User: A binder for this site has to cover greasy helical surfaces and an extended loop while accommodating the charged groups beside them. The target is a HEPN domain-containing protein from Caulobacteraceae, and the binder is an 86-residue minibinder.

Target sequence: MTKIRYLGVTDPKAAFETLRPYHRALIALQTKCRPFGTDYLILAAAQKALETAAYHFTRDTAFYSGKPHG

Starting binder: MSPKERRAVIKKFKKEYRKLKKLADENRHNKSLAAGFARALLIIVAPLIRVLERRADSGENPEDWEALRAVAAAGLRDARRWMGLN

This is the structural model for those sequences.
Amino acid sequence: MTKIRYLGVTDPKAAFETLRPYHRALIALQTKCRPFGTDYLILAAAQKALETAAYHFTRDTAFYSGKPHG
Amino acid sequence: MSPKERRAVIKKFKKEYRKLKKLADENRHNKSLAAGFARALLIIVAPLIRVLERRADSGENPEDWEALRAVAAAGLRDARRWMGLN
């Protein structure tokens, strides 16, 4: 087992705010895909996974739909 | 970027992703915010690499491929940094 040393983080909303550009990028790239095509579905699943993680840590069910935190 | 160069990039991204995922899985007992944050980045990056690969040989919309590449590269870099790796 290889040990790693995660960076220190104290504010979940501030941390997940830094991922907002990734959320925007996933949505933007989906608009360039064939509707309901394989690439669209792959990127939509990634978007949902990010939203679920943000909810889990920030407790905000619409974290990326609201105004930027911070 | 040629299809050959694109496939080389994808190979490098896959290698780095597998390394980071293996390390994260070996440390899955760590429930800290940073660990969850790094895993969220890896969850995003895997599908980005998959789309890059599906489009590697297409000459159409090279700007879209480059945009996807840039996001994937940034995601790998950020995950590595949050895991305390250089």

What are the comparisons based on?

Advisor: Every structure and every effect on binding here is computed rather than measured. Each candidate adds mutations to the incumbent, the best binder so far, and is compared with it.

User: After A34L+L48W, how well does the binder bind?

Advisor: Far less well, by prediction. Binder A34 rests against target Y6, while binder L48 only grazes target L26 and L43. The candidate has no reliable modelled placement, so crowding by the larger side chains is only a guess. The start remains the incumbent.

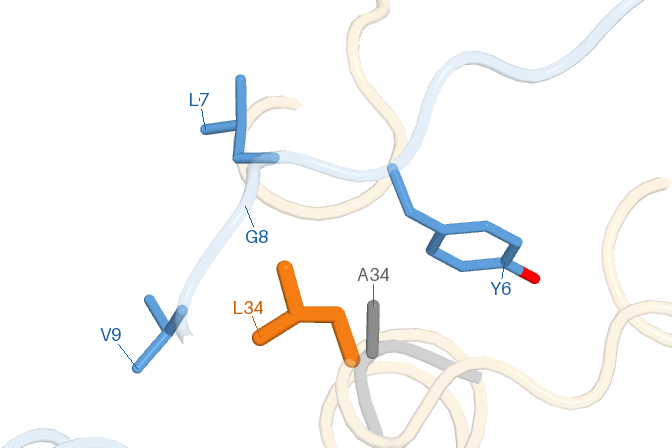
A34L beside target Y6, L7 and V9, with the old side chain gray, the new one orange and target residues blue. Throughout, dashed lines are the polar contacts of just the one model drawn; the discussion ignores those that don't recur across predictions.

User: Claim: G36M+R55N is predicted to beat the incumbent. Agree or disagree?

Advisor: Disagree; predicted binding is far worse. Binder R55's salt bridge to target D39 becomes a hydrogen bond from a neutral amide. Methionine presses on target F57, which the glycine hardly reaches. Lost charge and added bulk may both contribute.

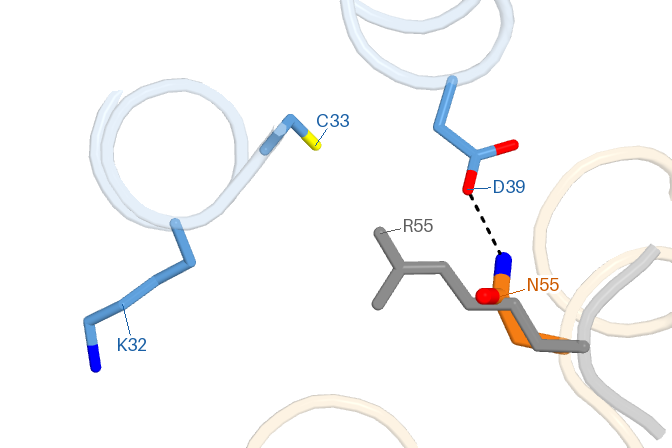
R55N with target K32, C33 and D39.

User: What is the expected effect of A40T?

Advisor: It is expected to enhance binding, and it is carried forward. In binder helix 2, alanine meets only target F16, whereas threonine also reaches target L50 and A53. A small branched side chain plausibly fills this hydrophobic space better.

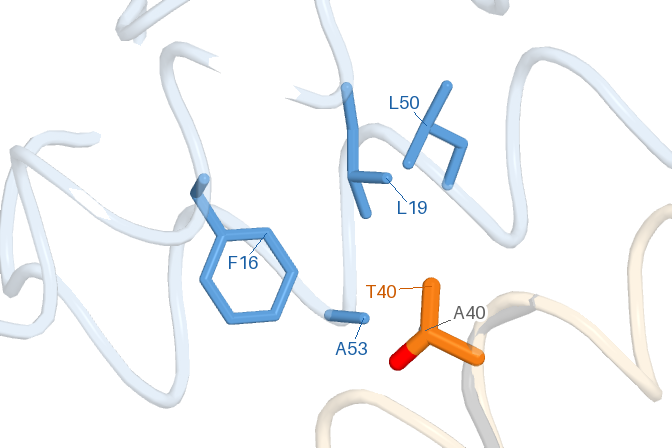
A40T among target F16, L19, L50 and A53.

User: What would you expect D78E+M83Q to do to binding strength?

Advisor: I expect it to weaken greatly. In binder helix 3, glutamine keeps methionine's contacts with target I4, R5 and Y6, but glutamate loses aspartate's hydrogen bond to target Y22. The longer acid may misplace its carboxylate, though that mutation is not isolated.

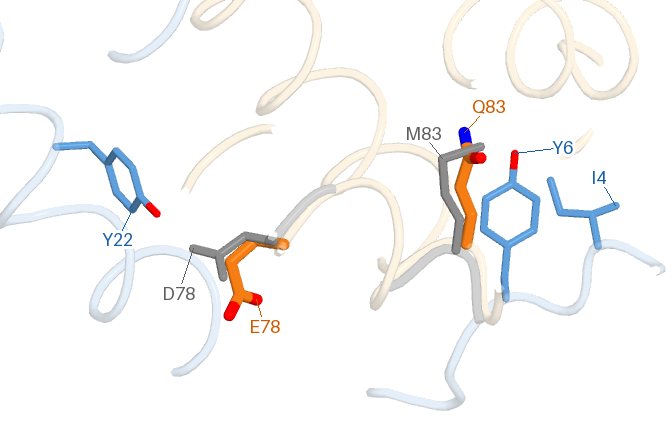
D78E+M83Q with target I4, Y6 and Y22.

User: Up, down or flat: binding after R55L?

Advisor: Sharply down in the prediction. Arginine on binder helix 2 forms a salt bridge with target D39, and leucine scarcely touches that acid. Since this mutation stands alone, it suggests that the charge pair matters a great deal.

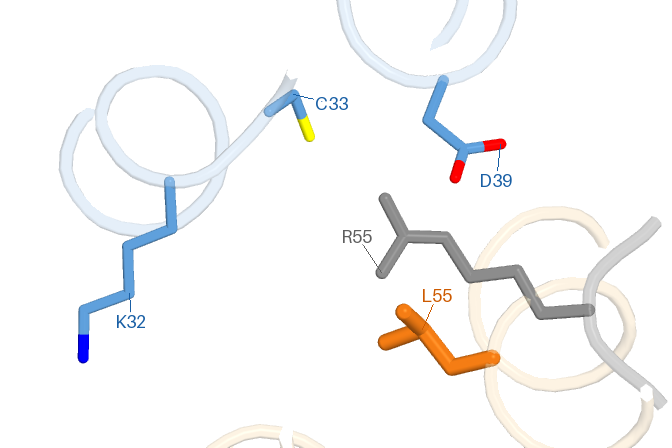
R55L with target K32, C33 and D39.

User: How well does the binder bind after R55M+L85P?

Advisor: Much less well, the prediction says. Methionine gives up the bridge to target D39, and proline loses leucine's faint touch on target K3. Nearby, binder M83 and G84 lose backbone hydrogen bonds to target R5. Removing the arginine could be enough, but proline may also distort the tail.

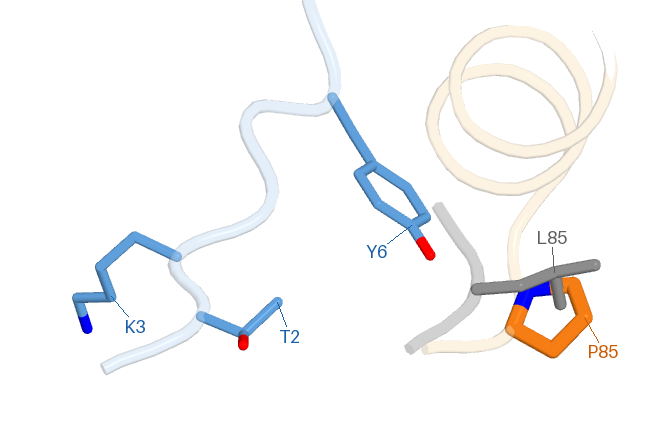
L85P with target T2, K3 and Y6.

User: Claim: G36Q is predicted to beat the incumbent. Agree or disagree?

Advisor: Disagree; it is modelled to bind worse. Glutamine lies against target F57, which glycine only skims, while binder T40 loses target F16. As with methionine here, a long side chain may nudge helix 2 out of place.

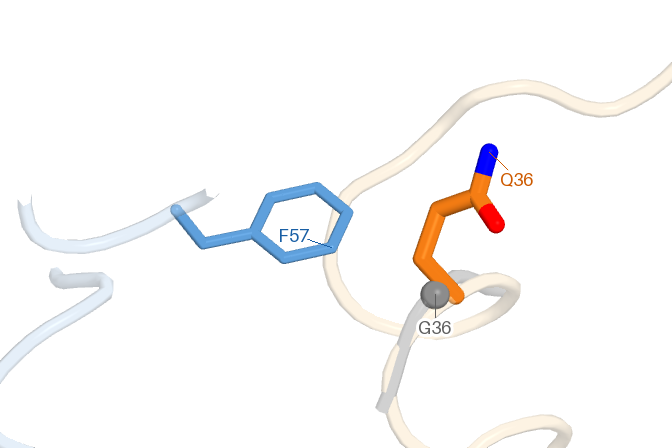
G36Q beside target F57.

User: What effect is expected from I44V+D64Q?

Advisor: Essentially none is expected, so the incumbent stays. The shorter valine keeps target L50 but loses target L26. Glutamine still leans on target K32, trading aspartate's salt bridge for a hydrogen bond to the backbone of target L29. That bridge looks dispensable, although the mutations could offset each other.

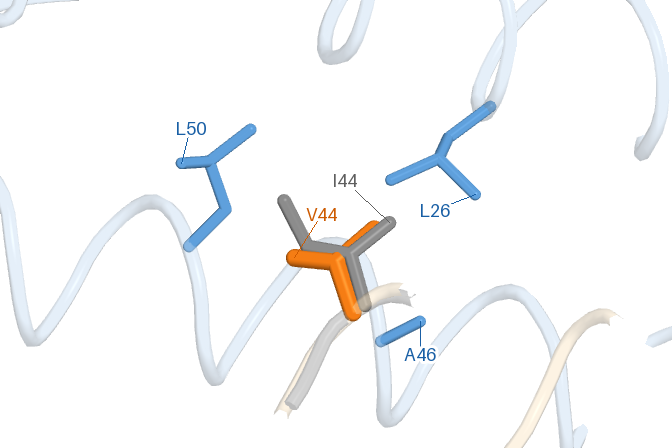
I44V with target L26, A46 and L50.

User: What should T40K+G84D do to binding, if anything?

Advisor: It is predicted to weaken it severely. Lysine keeps target A53 but exchanges threonine's contacts with target F16 and L50 for target F57. In the binder's tail, aspartate touches target R5 and L7 but lacks glycine's backbone bond to that arginine. A long, charged side chain probably suits the greasy site poorly, but either mutation could be responsible.

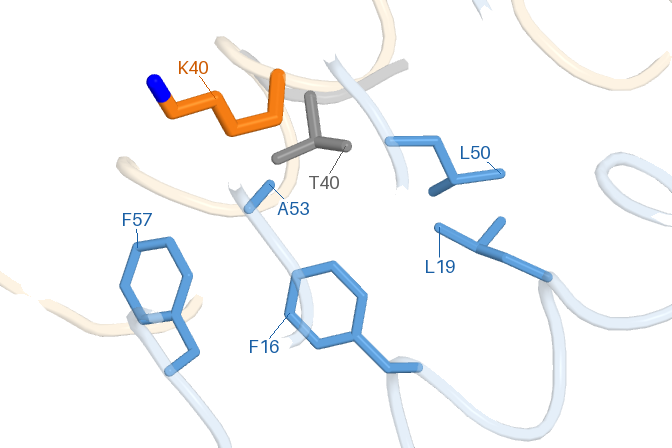
T40K among target F16, L50, A53 and F57.

User: Binding after V51K+R81W: up, down or flat?

Advisor: Far down, as computed. Binder V51 nestles against target D39, I42 and L43, while binder R81 just brushes target L7. Lysine might seem a partner for the acid, but it would also have to fit beside hydrocarbon. The candidate has no dependable bound structure, so the cause stays open.

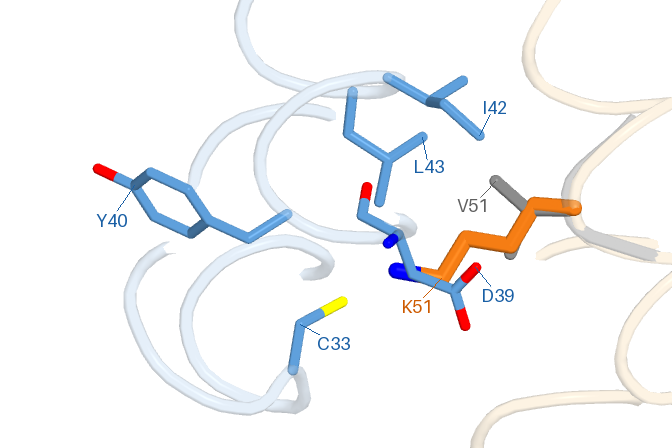
V51K, overlaid on the incumbent's pose, with target D39, I42 and L43.

User: With A35E+L41E, how well does it bind?

Advisor: Far less well than the incumbent, by prediction. Binder A35 sits against target Y6, and binder L41 against target L19 and Y22. Burying carboxylates there would probably cost them favorable hydration, but the candidate's placement is too uncertain to show new contacts.

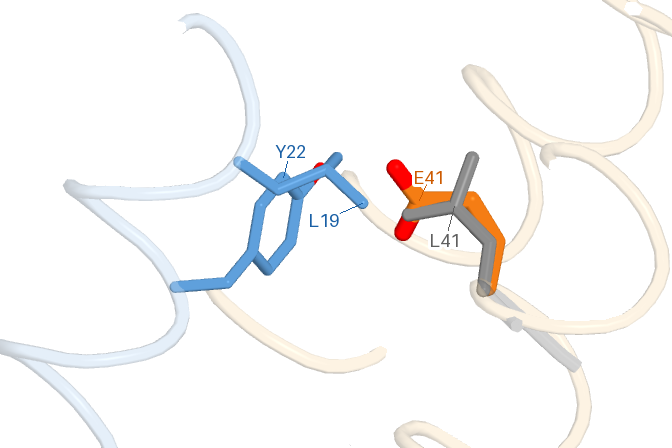
L41E, overlaid on the incumbent's pose, with target L19 and Y22.

User: Claim: A24I+M83E is predicted to beat the incumbent. Agree or disagree?

Advisor: Disagree; predicted binding is about equal, and neither mutation is kept. Binder A24 in helix 1 grazes target I4 and Y6, and binder M83 rests on both. Neither replacement holds a steady contact. Binder L85 now meets target Y6, which may compensate.

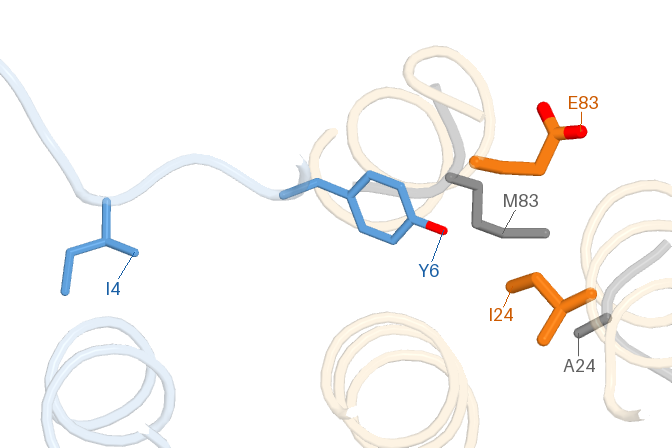
A24I+M83E with target I4 and Y6.

User: In short, what is the expected effect of R55H+D78S?

Advisor: It is expected to diminish binding greatly. Histidine touches and hydrogen-bonds to target D39 but does not reproduce arginine's salt bridge. Serine loses aspartate's hydrogen bond to target Y22. Both losses echo earlier candidates, and their shares cannot be separated.

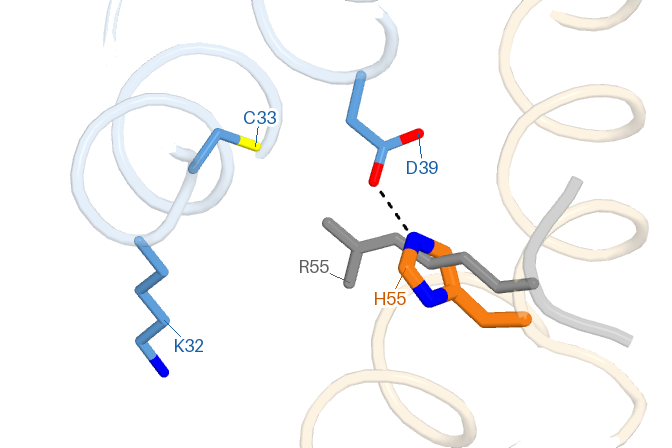
R55H with target K32, C33 and D39.

User: What would you expect from L33W+R54Y?

Advisor: Much weaker predicted binding. Tryptophan keeps leucine's contacts with target P12 and F57, leaves target V9 and spreads over target T10, D11 and A15. Tyrosine lies on target T38, D39 and I42 without arginine's salt bridge. Touching more residues need not mean a better fit, and the contacts do not single out a cause.

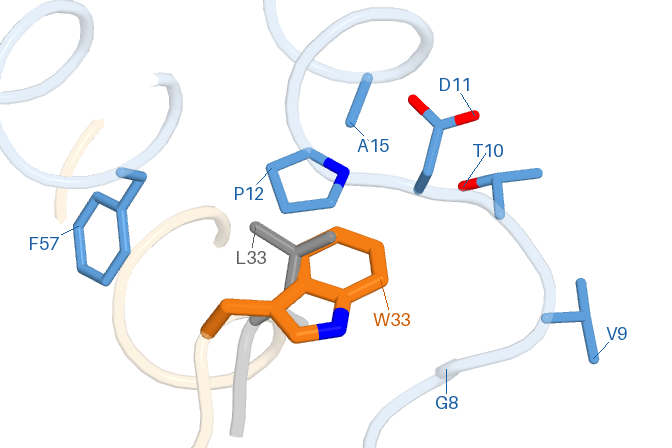
L33W with target V9, T10, D11, P12, A15 and F57.

User: Up, down or flat after R54T+R55K?

Advisor: Predicted binding goes steeply down. Both binder arginines form salt bridges with target D39. Threonine offers a hydrogen bond instead, and lysine hardly reaches the acid. Positive charge alone seems insufficient at binder position 55, where arginine's length and broad guanidinium group may matter, though both positions change here.

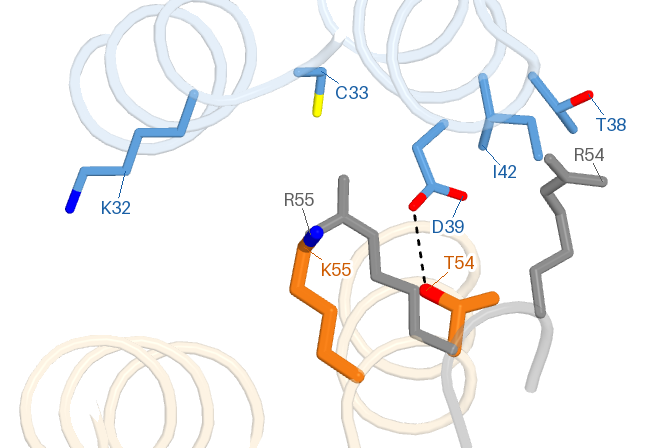
R54T+R55K with target T38, D39 and I42.

User: After L33E+G84I, how well does it bind?

Advisor: Less well, in the prediction. Leucine covers target V9, P12 and F57, whereas glutamate keeps only the proline. Isoleucine preserves glycine's backbone bond to target R5 and adds contact with target L7. Lost hydrophobic cover at binder position 33 is a plausible cause, but it is not isolated.

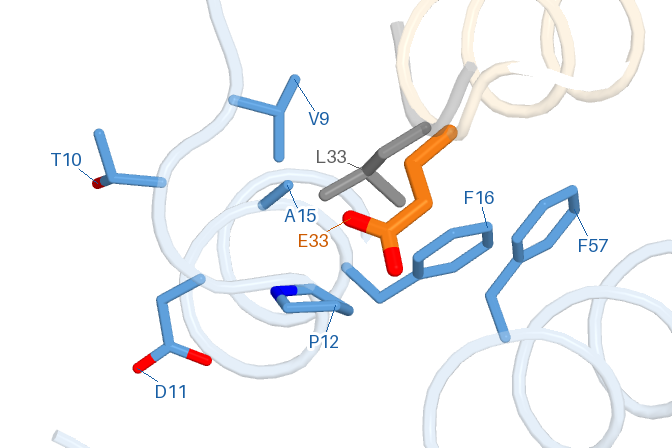
L33E with target V9, P12 and F57.

User: Claim: P47A+D64L is predicted to beat the incumbent. Agree or disagree?

Advisor: Agree; it is predicted to bind better, and both mutations join A40T. Alanine largely gives up proline's contact with target A46, and leucine stays against target K32 without aspartate's salt bridge. The contacts do not explain the gain. Removing proline may relax binder helix 2, or leucine may suit the lysine's hydrocarbon stem.

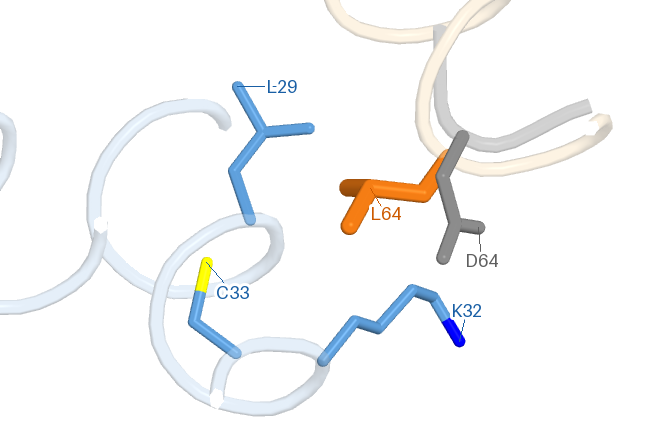
D64L with target L29, K32 and C33.

User: What is the expected effect of F37I+R54N?

Advisor: It is expected to enhance binding, and both are carried forward. Isoleucine meets target A15, F16 and L19, as phenylalanine does. Asparagine leaves target T38 and replaces the salt bridge to target D39 with a hydrogen bond. Binder L33 gains target D11 and A15, although backbone bonds to target R5 disappear. Smaller side chains may let helix 2 settle better, but neither earns the credit alone.

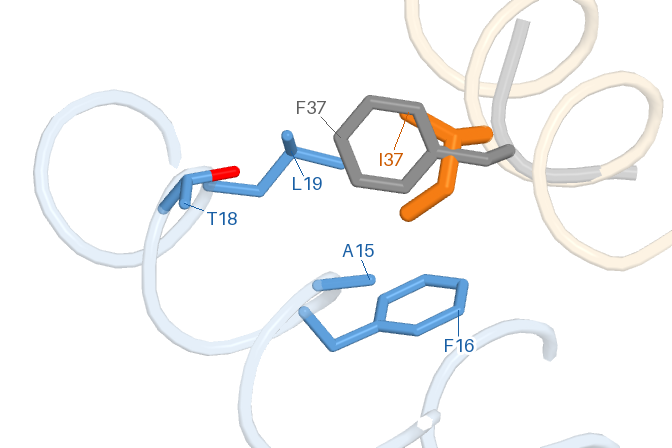
F37I with target A15, F16, T18 and L19.

User: What would you expect L33I+A74R to do to binding?

Advisor: Next to nothing is predicted, so the incumbent stands. Isoleucine keeps target V9, T10, P12 and F57 but loses target D11, A15 and F16. Arginine retains alanine's backbone hydrogen bond to target Y22 and also rests against that residue. The changes may be minor, or they may cancel.

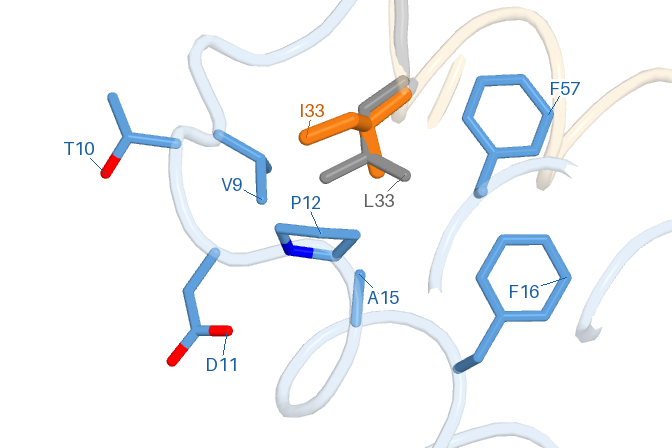
L33I with target V9, P12, A15, F16 and F57.

User: Which design comes out best overall?

Advisor: The one carrying F37I+A40T+P47A+R54N+D64L. It is predicted to bind far better than the start, with a confidently modelled interface.

Final binder: MSPKERRAVIKKFKKEYRKLKKLADENRHNKSLAAGIARTLLIIVAALIRVLENRADSGENPELWEALRAVAAAGLRDARRWMGLN

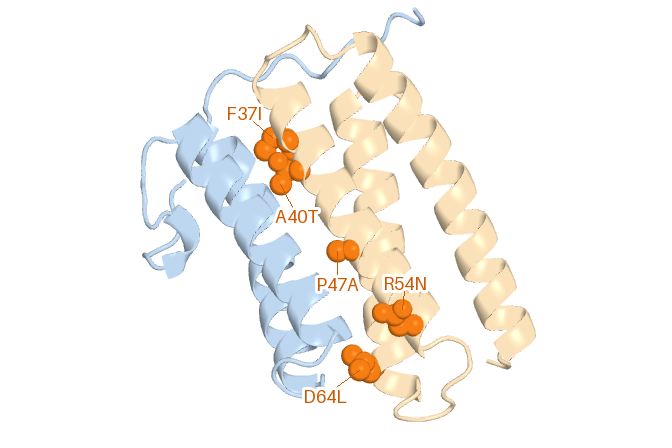
The final complex, with the target pale blue, the binder pale orange and side chains that differ from the start as orange spheres.

User: What does this target want from a binder?

Advisor: The predictions favor a helix 2 with a hydrophobic face of moderate bulk. Binder L33 and I37 cover the patch around target P12, A15 and F16, binder T40 fits against target L50 and A53, and binder L41, I44 and V51 continue across target L19, Y22, L26, I42 and L43. Single mutations give the clearest preferences on the binder: threonine over alanine at 40, glycine over glutamine at 36, and arginine over leucine at 55, facing target D39. Every candidate lacking that arginine fares far worse.

Evidence from paired mutations is softer. It favors keeping binder D78 for its hydrogen bond to target Y22, and supports alanine at 47 with leucine at 64, and isoleucine at 37 with asparagine at 54, so not every salt bridge is needed. Binder helix 1 and W82 hold the target's N-terminal loop in the model, though they are largely untested.

The predictions disfavor candidates that put charges at binder positions 33, 35, 40, 41 or 51, or much more bulk at 33, 34, 36 or 48. Most of these come in pairs, so they are cautions rather than rules for each position.